# An antibody Fv against an RNA polymerase alpha C-terminal domain

The target was an RNA polymerase alpha subunit C-terminal domain-containing protein from Oribacterium asaccharolyticum.

Target sequence (residues written without a prefix): MEKNLETFTPIEELHLMVRSYECLKRAGVDSVEKLKMLSEEDLANVRNLGRRNIVDIQRKLAEREEKNANEGNSVQNADEKC

Starting Fv (heavy chain H: and light chain L:, each numbered sequentially): VH: QVQLQESGPGLVKPSETLSLTCTVSGGPLKGLLYYWGWIRQPPGKGLEWIGSISLSGTAYYNPSLKSRVTISVDTSKNQFSLKMNSMTAADTAVYYCARLRKYFSPDDDYYDPGFVNYWGQGTLVTVSS VL: QSALTQPPSVSGAPGQRVAISCTGSSANIGAGYAVHWYQQLPRTAPKLLIYGNSKRPSGVPDRFSGSQSGTSASLVITGLQPEDEADYFCQSYDSSLKAVVFGTGTKVTVL

In silico complex, binder last:
Amino acid sequence: MEKNLETFTPIEELHLMVRSYECLKRAGVDSVEKLKMLSEEDLANVRNLGRRNIVDIQRKLAEREEKNANEGNSVQNADEKC
Amino acid sequence: QVQLQESGPGLVKPSETLSLTCTVSGGPLKGLLYYWGWIRQPPGKGLEWIGSISLSGTAYYNPSLKSRVTISVDTSKNQFSLKMNSMTAADTAVYYCARLRKYFSPDDDYYDPGFVNYWGQGTLVTVSS
Amino acid sequence: QSALTQPPSVSGAPGQRVAISCTGSSANIGAGYAVHWYQQLPRTAPKLLIYGNSKRPSGVPDRFSGSQSGTSASLVITGLQPEDEADYFCQSYDSSLKAVVFGTGTKVTVL
């Protein structure tokens, strides 16, 4: 029985602020899938992330989630797949 | 396609403790953007938020119920639970488990507790002798 | 006593417009907390209809719209359909109560 490979979406696809991107990569959070699994405490413990960065990371993750839900639920539109 | 399913007794005697479990399928219980919560609705009446819990274990409770409510999470079983002590007839209701999604305003450096984006099917709990 | 007050009922004929108010206070809607709306069809769980004051999740028809001004919010249904007959609840957060709060609920009847 073959298992599906886990998806890997580079963290770069969130278009984060440079400091946010660098701090997450340094902490080993290099994919959207890994970021989604963090707790609030995990994210708060990433070194050198300020409160503004922490909120912005979550906002961009939420925006991506909403975009993906619209693509999956409403129409098949190739222009919406990035 | 996250799904939430309540389980627990449908009948509770007055003064006893209600214990409900919500099993999450179609995705992991963990999530940065989410709280996991309980909401109830007496038959023919409105919705009342009971409480929510983050994956770090921080729980938030409706102050009107806080003295008798405990919400807990078990990530190894992909479940979260409600205990409510000292049940009375006034607690008869449909109990929903829920996933709440944080809401982020475009212009601000804060978020609010958000909205319920997934509801369980609900389980009727009757308090009767 | 409810933090968010809605009319108990509104009605309209098919094709008409109905509006449902959600009246809050400076501790909830007036403090900038977003308003979300749920539709509850008979004997079913609620379902998300509008979030963030005016955003529609995928699958919600554009005849449903939401707005917020001051301490109040409104849900508008245009082109009313028989399947819109349901209970509708607004929801926000109240900083004084430190609680998620739901509105009193509105029954929409299609005549």

All structures and outcomes here were computed rather than measured, so any statement about binding is a prediction.

## The heavy-chain loops and the R51–E66 helix

The first mutant combined H:S105W and H:Y110M in CDR-H3, and it ranked about level with the starting design, which remained the parent. Position H:105 hydrogen-bonded to R59 through its backbone, which tryptophan could do just as serine had. Methionine at H:110 only grazed R51 and V55, like the tyrosine before it. Elsewhere, H:R101 lost its salt bridge to E65, H:L32 lost its backbone bond to K36, and H:K30 came near the like-charged K36, at no evident net cost.

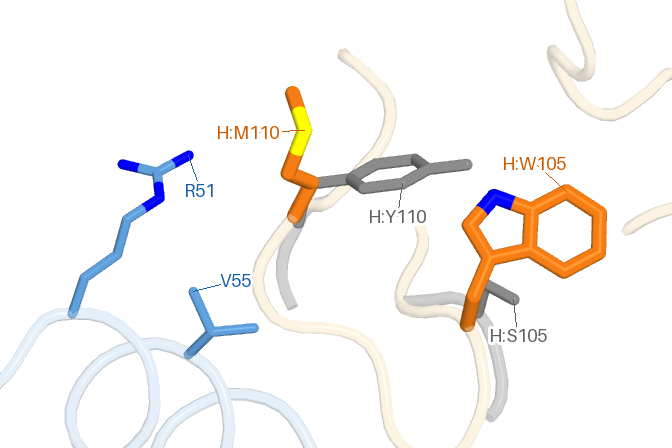
H:Y110M and H:S105W near R51 and V55, with old side chains in gray, new ones in orange and target residues in blue. These views use one predicted model apiece and draw its polar contacts as dashes; the text goes by what most predictions agree on, which may be fewer bonds.

With H:G31Y, H:L33W, H:K102R and H:S105Y, the design ranked far worse and could not be placed reliably on the target. In CDR-H1, H:L33 had rested against Q58, L61 and A62, while H:K102 in CDR-H3 had paired with E40 and hydrogen-bonded to Q58. Every swap added bulk, so crowding is plausible, though no single culprit can be named.

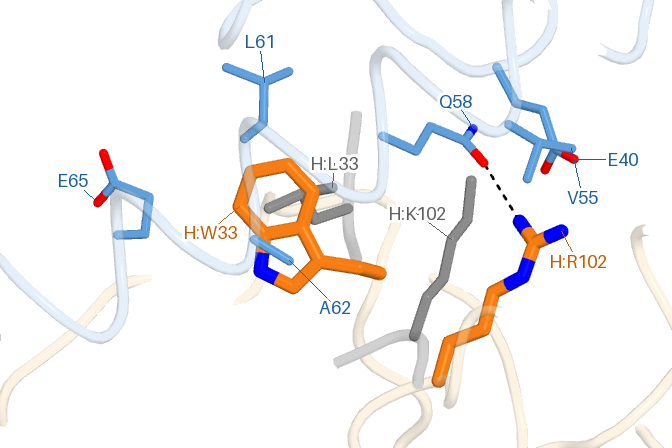
H:L33W and H:K102R with E40, Q58, L61 and A62.

The set H:Y35R, H:R101K, H:F104L and H:Y110F also ranked far worse, leaving the binding mode uncertain. H:R101 had formed salt bridges to E65 and E66, and the H:F104 ring had lain across V55, Q58, R59 and A62. Conservative swaps can still matter: lysine keeps the charge but lacks arginine's broad hydrogen-bonding head, and leucine offers no flat face.

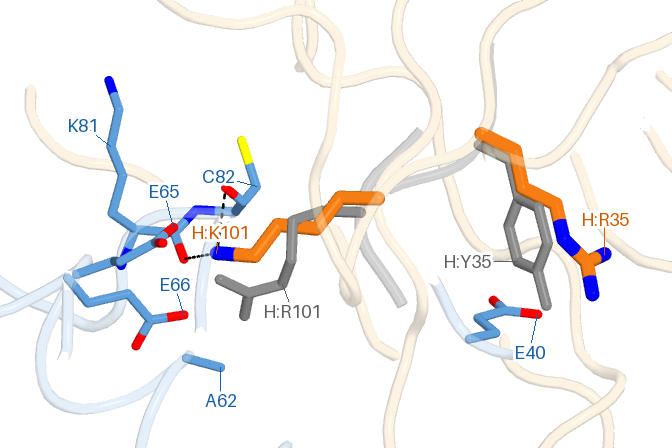
H:R101K and H:Y35R with E40, A62, E65 and E66.

Pairing H:S105G with H:Y111P gave a much worse rank. Glycine preserved the backbone bond to R59, but proline gave up the tyrosine's hydrogen bond to E40 and merely brushed V55. H:L32 also lost its backbone bond to K36. Both swaps change backbone flexibility, so they may have disturbed the shape of CDR-H3 as well.

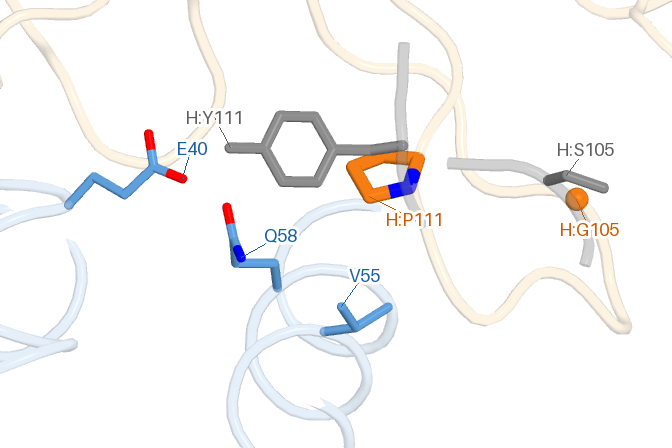
H:Y111P and H:S105G near E40, V55 and Q58.

H:L32Y together with H:D109W ranked far below the parent, and no dependable complex emerged. The leucine had nestled among L35, E40, L43 and Q58, where a tyrosine may not fit. H:D109 had sat by R51 and R52, a positive patch that should suit aspartate better than a large neutral ring.

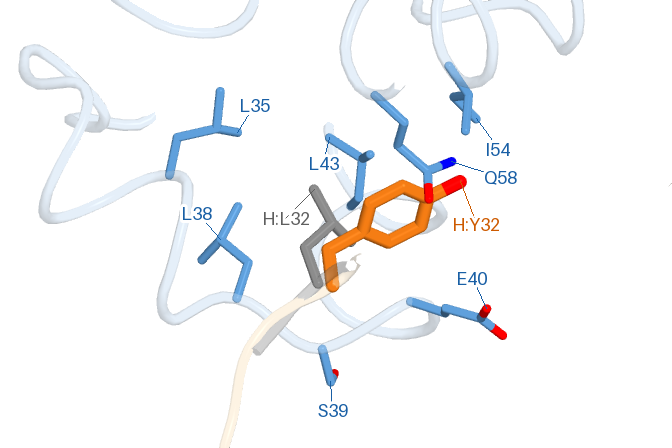
H:L32Y, laid onto the parent's pose, among L35, E40, L43 and Q58.

The mutant carrying H:K30R and H:F104Y ranked far worse too, without a trustworthy pose. H:K30 had leaned on M37 from CDR-H1. Tyrosine adds only a hydroxyl to H:F104, but a polar tip can be costly where a ring lies snugly against a helix. The two effects could not be separated.

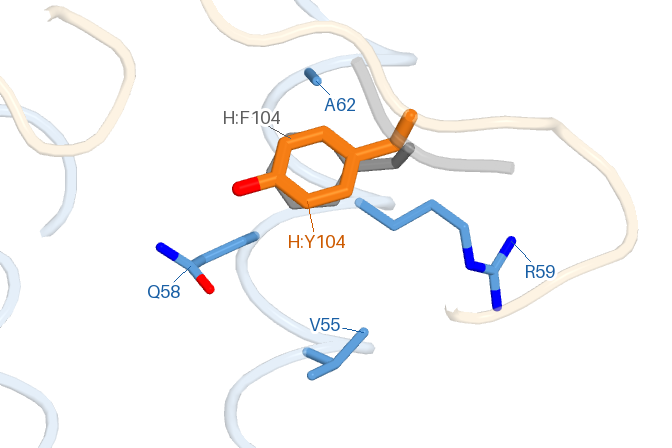
H:F104Y with V55, Q58, R59 and A62.

## CDR-H1 at the L38–E40 turn, and the neighboring loops

A much worse ranking followed H:L32T, H:F104W, H:S105A and H:Y111R. Threonine kept the backbone bond to L38 and added hydrogen bonds to Q58, but CDR-H3 loosened. Tryptophan missed V55, arginine found no lasting partner, H:105 and H:D108 lost their backbone bonds to R59, and H:D109 slipped off R52. Those losses probably mattered more than the threonine.

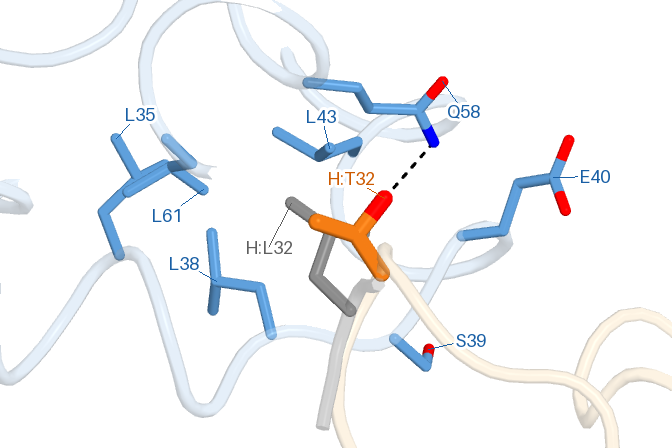
H:L32T among L35, L38, L43 and Q58.

The combination H:L32S, H:D108S, L:A34G and L:K98S ranked better and became the parent. Serine at H:32 gave up leucine's contacts with L35 and L43 and its backbone bond to K36. It kept the bond to L38, lay against S39 and hydrogen-bonded to Q58, suggesting that this partly polar site could use a small hydroxyl side chain. H:S108 retained the backbone bond to R59, and H:Y111 traded its E40 hydrogen bond for contact with V55. The light-chain swaps, in CDR-L1 and CDR-L3, made no persistent contact, and the gain cannot be assigned to any one change.

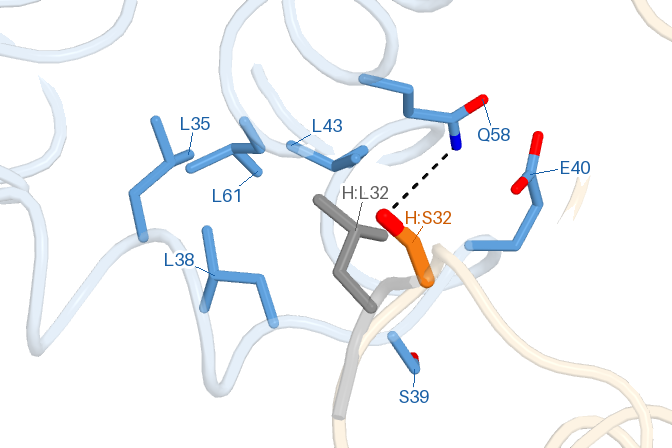
H:L32S with L35, L38, S39, L43 and Q58.

On that parent, H:Y34M, H:P106T, H:Y110T and H:Y111F ranked far worse, and the pose became unreliable. Methionine could not replace the hydroxyl with which H:Y34 had bonded to E65. H:P106 and H:Y110 had only skimmed the target but may have supported the loop, while phenylalanine kept the ring with which H:Y111 had met V55.

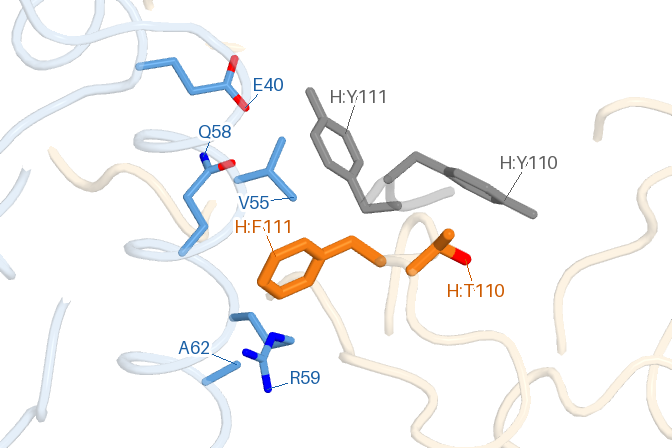
H:Y111F and H:Y110T near E40, V55 and R59.

H:L55A, H:S105P, H:D112T and L:Y33N ranked better together, and all were carried forward. Only H:105 engaged the target, still through its backbone bond to R59. Nearby, H:F104 gained a backbone bond to the same arginine and H:S108 added a hydrogen bond to it. Proline may have steadied the loop in a shape that presents these groups, although the other swaps could have helped indirectly.

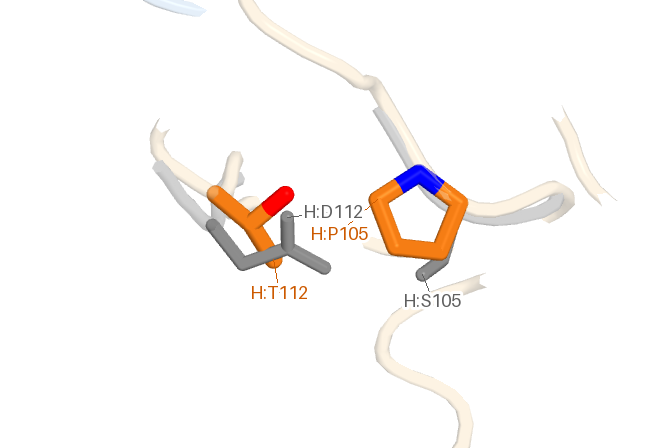
The swaps H:S105P and H:D112T.

Adding H:L29I and H:S56K produced another better-ranked design, which took over as the parent. In CDR-H2, serine had hardly reached E41, whereas the longer lysine lay along S39 and E41 and formed a salt bridge with D42. H:S32 and H:Y111 also settled against E40, and the tyrosine regained its hydrogen bond there. Since H:29 stayed off the target, a positive charge meeting this acidic stretch is the likelier explanation, though it was not tested alone.

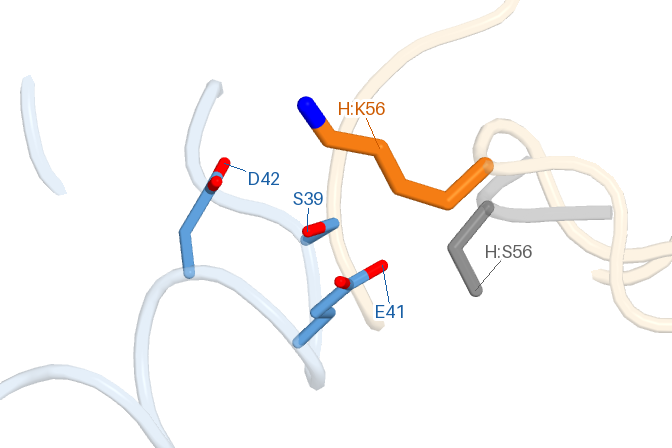
H:S56K beside S39, E41 and D42.

The rank turned far worse with H:S32R, H:D107I, H:Y111R and L:Y51S, and no convincing pose was found. Arginine might seem a natural partner for E40, but the close fit of H:S32 against L38, S39 and E40 probably left little room for it. The mutant also removed the H:Y111 ring from E40 and V55, and the framework L:Y51 ring from E66. H:D107 had been only marginally in contact with R59.

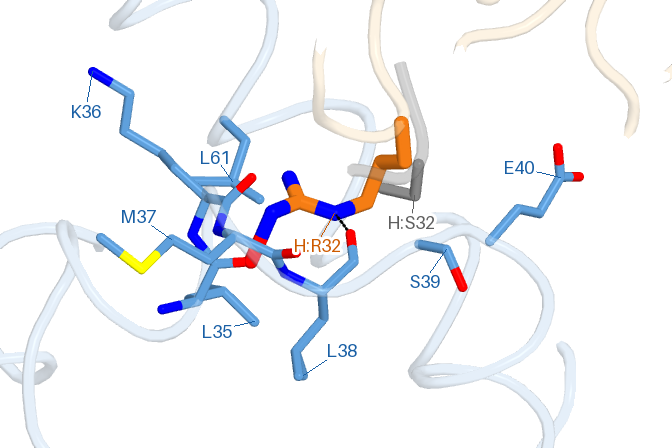
H:S32R with L38, S39, E40 and L61.

## The V55–E66 face and its edges

H:K30E, H:L33Q, H:F104E and H:P105A together ranked far worse, with no credible placement on the target. H:L33 and H:F104 had covered the helix from V55 to A62 with nonpolar side chains. Glutamine and glutamate would be costly to bury there, even with R59 nearby. The lysine beside M37 and the loop proline were lost at the same time.

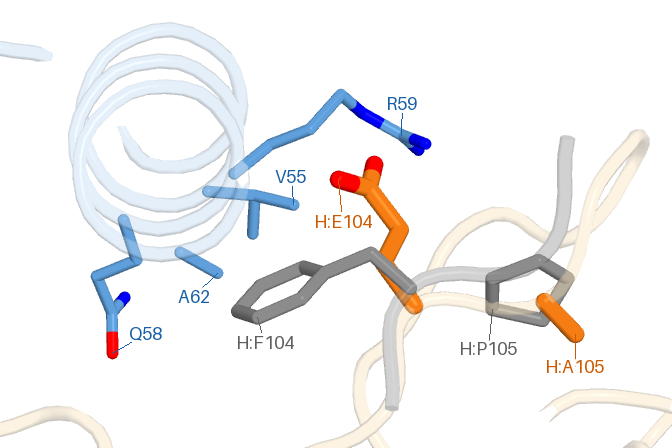
H:F104E and H:P105A, laid onto the parent's pose, near V55, Q58, R59 and A62.

The pair H:G31A and H:Y110R ranked much worse than the parent. Both positions touched the target only lightly before and after, yet the pose shifted. H:K30 moved from M37 to S39, H:K56 left S39, and H:S32 exchanged close packing against Q58 for a hydrogen bond. Glycine may have allowed a backbone shape that alanine resists, or arginine may have been unwelcome near R59. The contacts did not settle which.

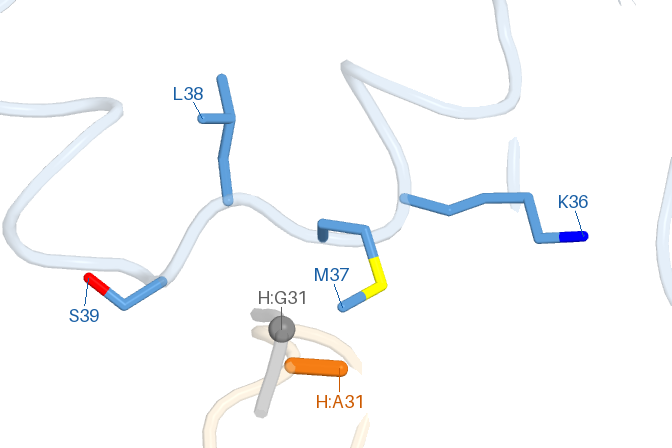
H:G31A near K36, M37, L38 and S39.

Changing CDR-H3 with H:F104G, H:P106G, H:S108N and H:Y110S left the design ranked far worse and its pose unresolved. Glycine removed the ring spanning V55 to A62, and asparagine replaced a serine bonded to R59. The new glycines probably also made the loop more flexible, raising the cost of holding its bound shape.

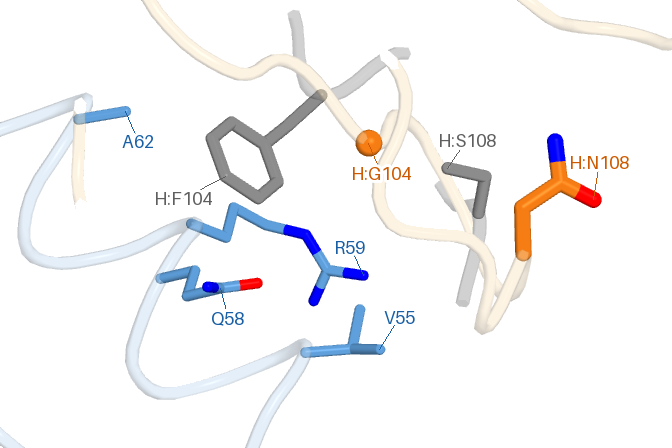
H:F104G and H:S108N with V55, Q58, R59 and A62.

The mutant with H:F104W, H:D109F, H:Y111H and L:S58W ranked far worse. Despite its size, tryptophan at H:104 kept only Q58 and R59, losing V55 and A62. Phenylalanine touched R52 but forfeited the aspartate's salt bridges to R51 and R52, and histidine scarcely reached E40. In CDR-L2, tryptophan lay against N70 and N73 without the serine's hydrogen bonds to A69 and N70. The added rings apparently could not make up for the lost polar pairings.

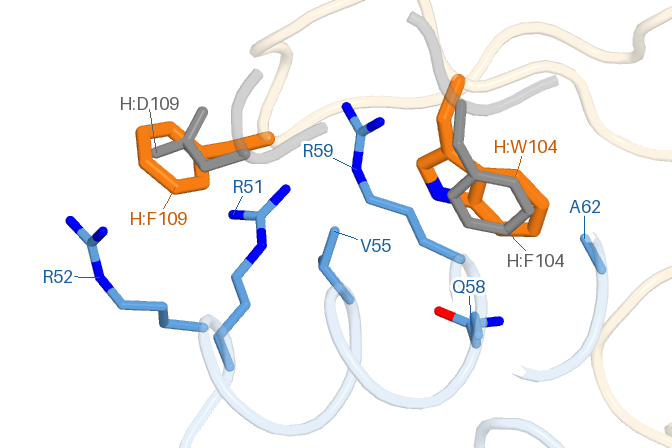
H:F104W and H:D109F with R51, R52, V55, R59 and A62.

H:R101L with H:Y111K ranked far worse as well. Leucine touched A62, E65 and E66 but could not form arginine's salt bridges to the glutamates. Lysine gained a salt bridge to E40 and a hydrogen bond to Q58, while losing the tyrosine's contact with V55. The pose shifted, and H:K56 lost its pairing with D42. A new salt bridge therefore has to be weighed against what changes around it.

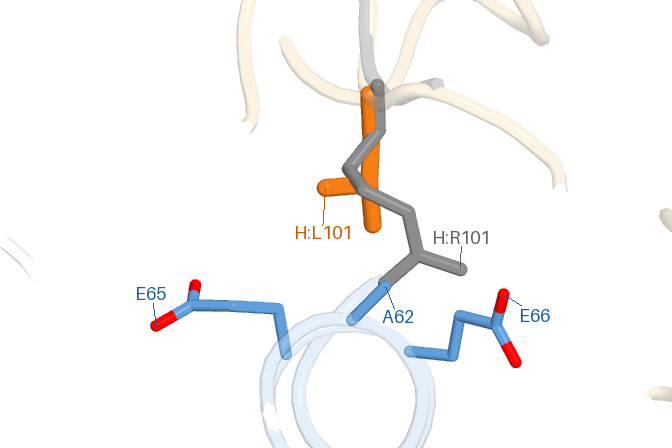
H:R101L with A62, E65 and E66, the parent laid onto the mutant's pose.

## What the target wants from a binder

The best design carried H:L29I, H:L32S, H:L55A, H:S56K, H:S105P, H:D108S, H:D112T, L:Y33N, L:A34G and L:K98S. It ranked far better than the start, and its predicted interface was confident.

Final Fv: VH: QVQLQESGPGLVKPSETLSLTCTVSGGPIKGSLYYWGWIRQPPGKGLEWIGSISAKGTAYYNPSLKSRVTISVDTSKNQFSLKMNSMTAADTAVYYCARLRKYFPPDSDYYTPGFVNYWGQGTLVTVSS VL: QSALTQPPSVSGAPGQRVAISCTGSSANIGAGNGVHWYQQLPRTAPKLLIYGNSKRPSGVPDRFSGSQSGTSASLVITGLQPEDEADYFCQSYDSSLSAVVFGTGTKVTVL

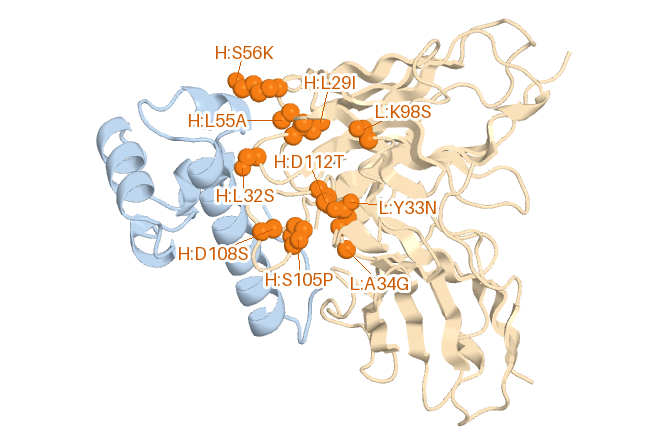
The whole final complex, with the target in pale blue, the binder in pale orange and side chains that differ from the start as orange spheres.

The predictions favor a nonpolar center, with H:L33 and H:F104 covering the helix from V55 to A62 and H:Y111 spanning V55 and E40. Every mutant that replaced one of these ranked far worse, although each carried other swaps too.

Around that center, they favor matched charges: H:K56 at D42, H:K102 at E40, H:R101 at E65 and E66, and H:D109 at R51 and R52. H:Y34, L:Y51, L:K55 and L:S58 supported the far end of the helix. They also favor a small serine at H:32 with its backbone bonded to L38, and a CDR-H3 shape that offers R59 the backbone of H:F104, H:P105 and H:S108.

The changes they disfavor, all judged in combination, are bulky residues at H:31 to H:33, substitutes for H:F104 or H:Y111 however similar, extra glycines in CDR-H3, and hydrophobic side chains in place of paired charges.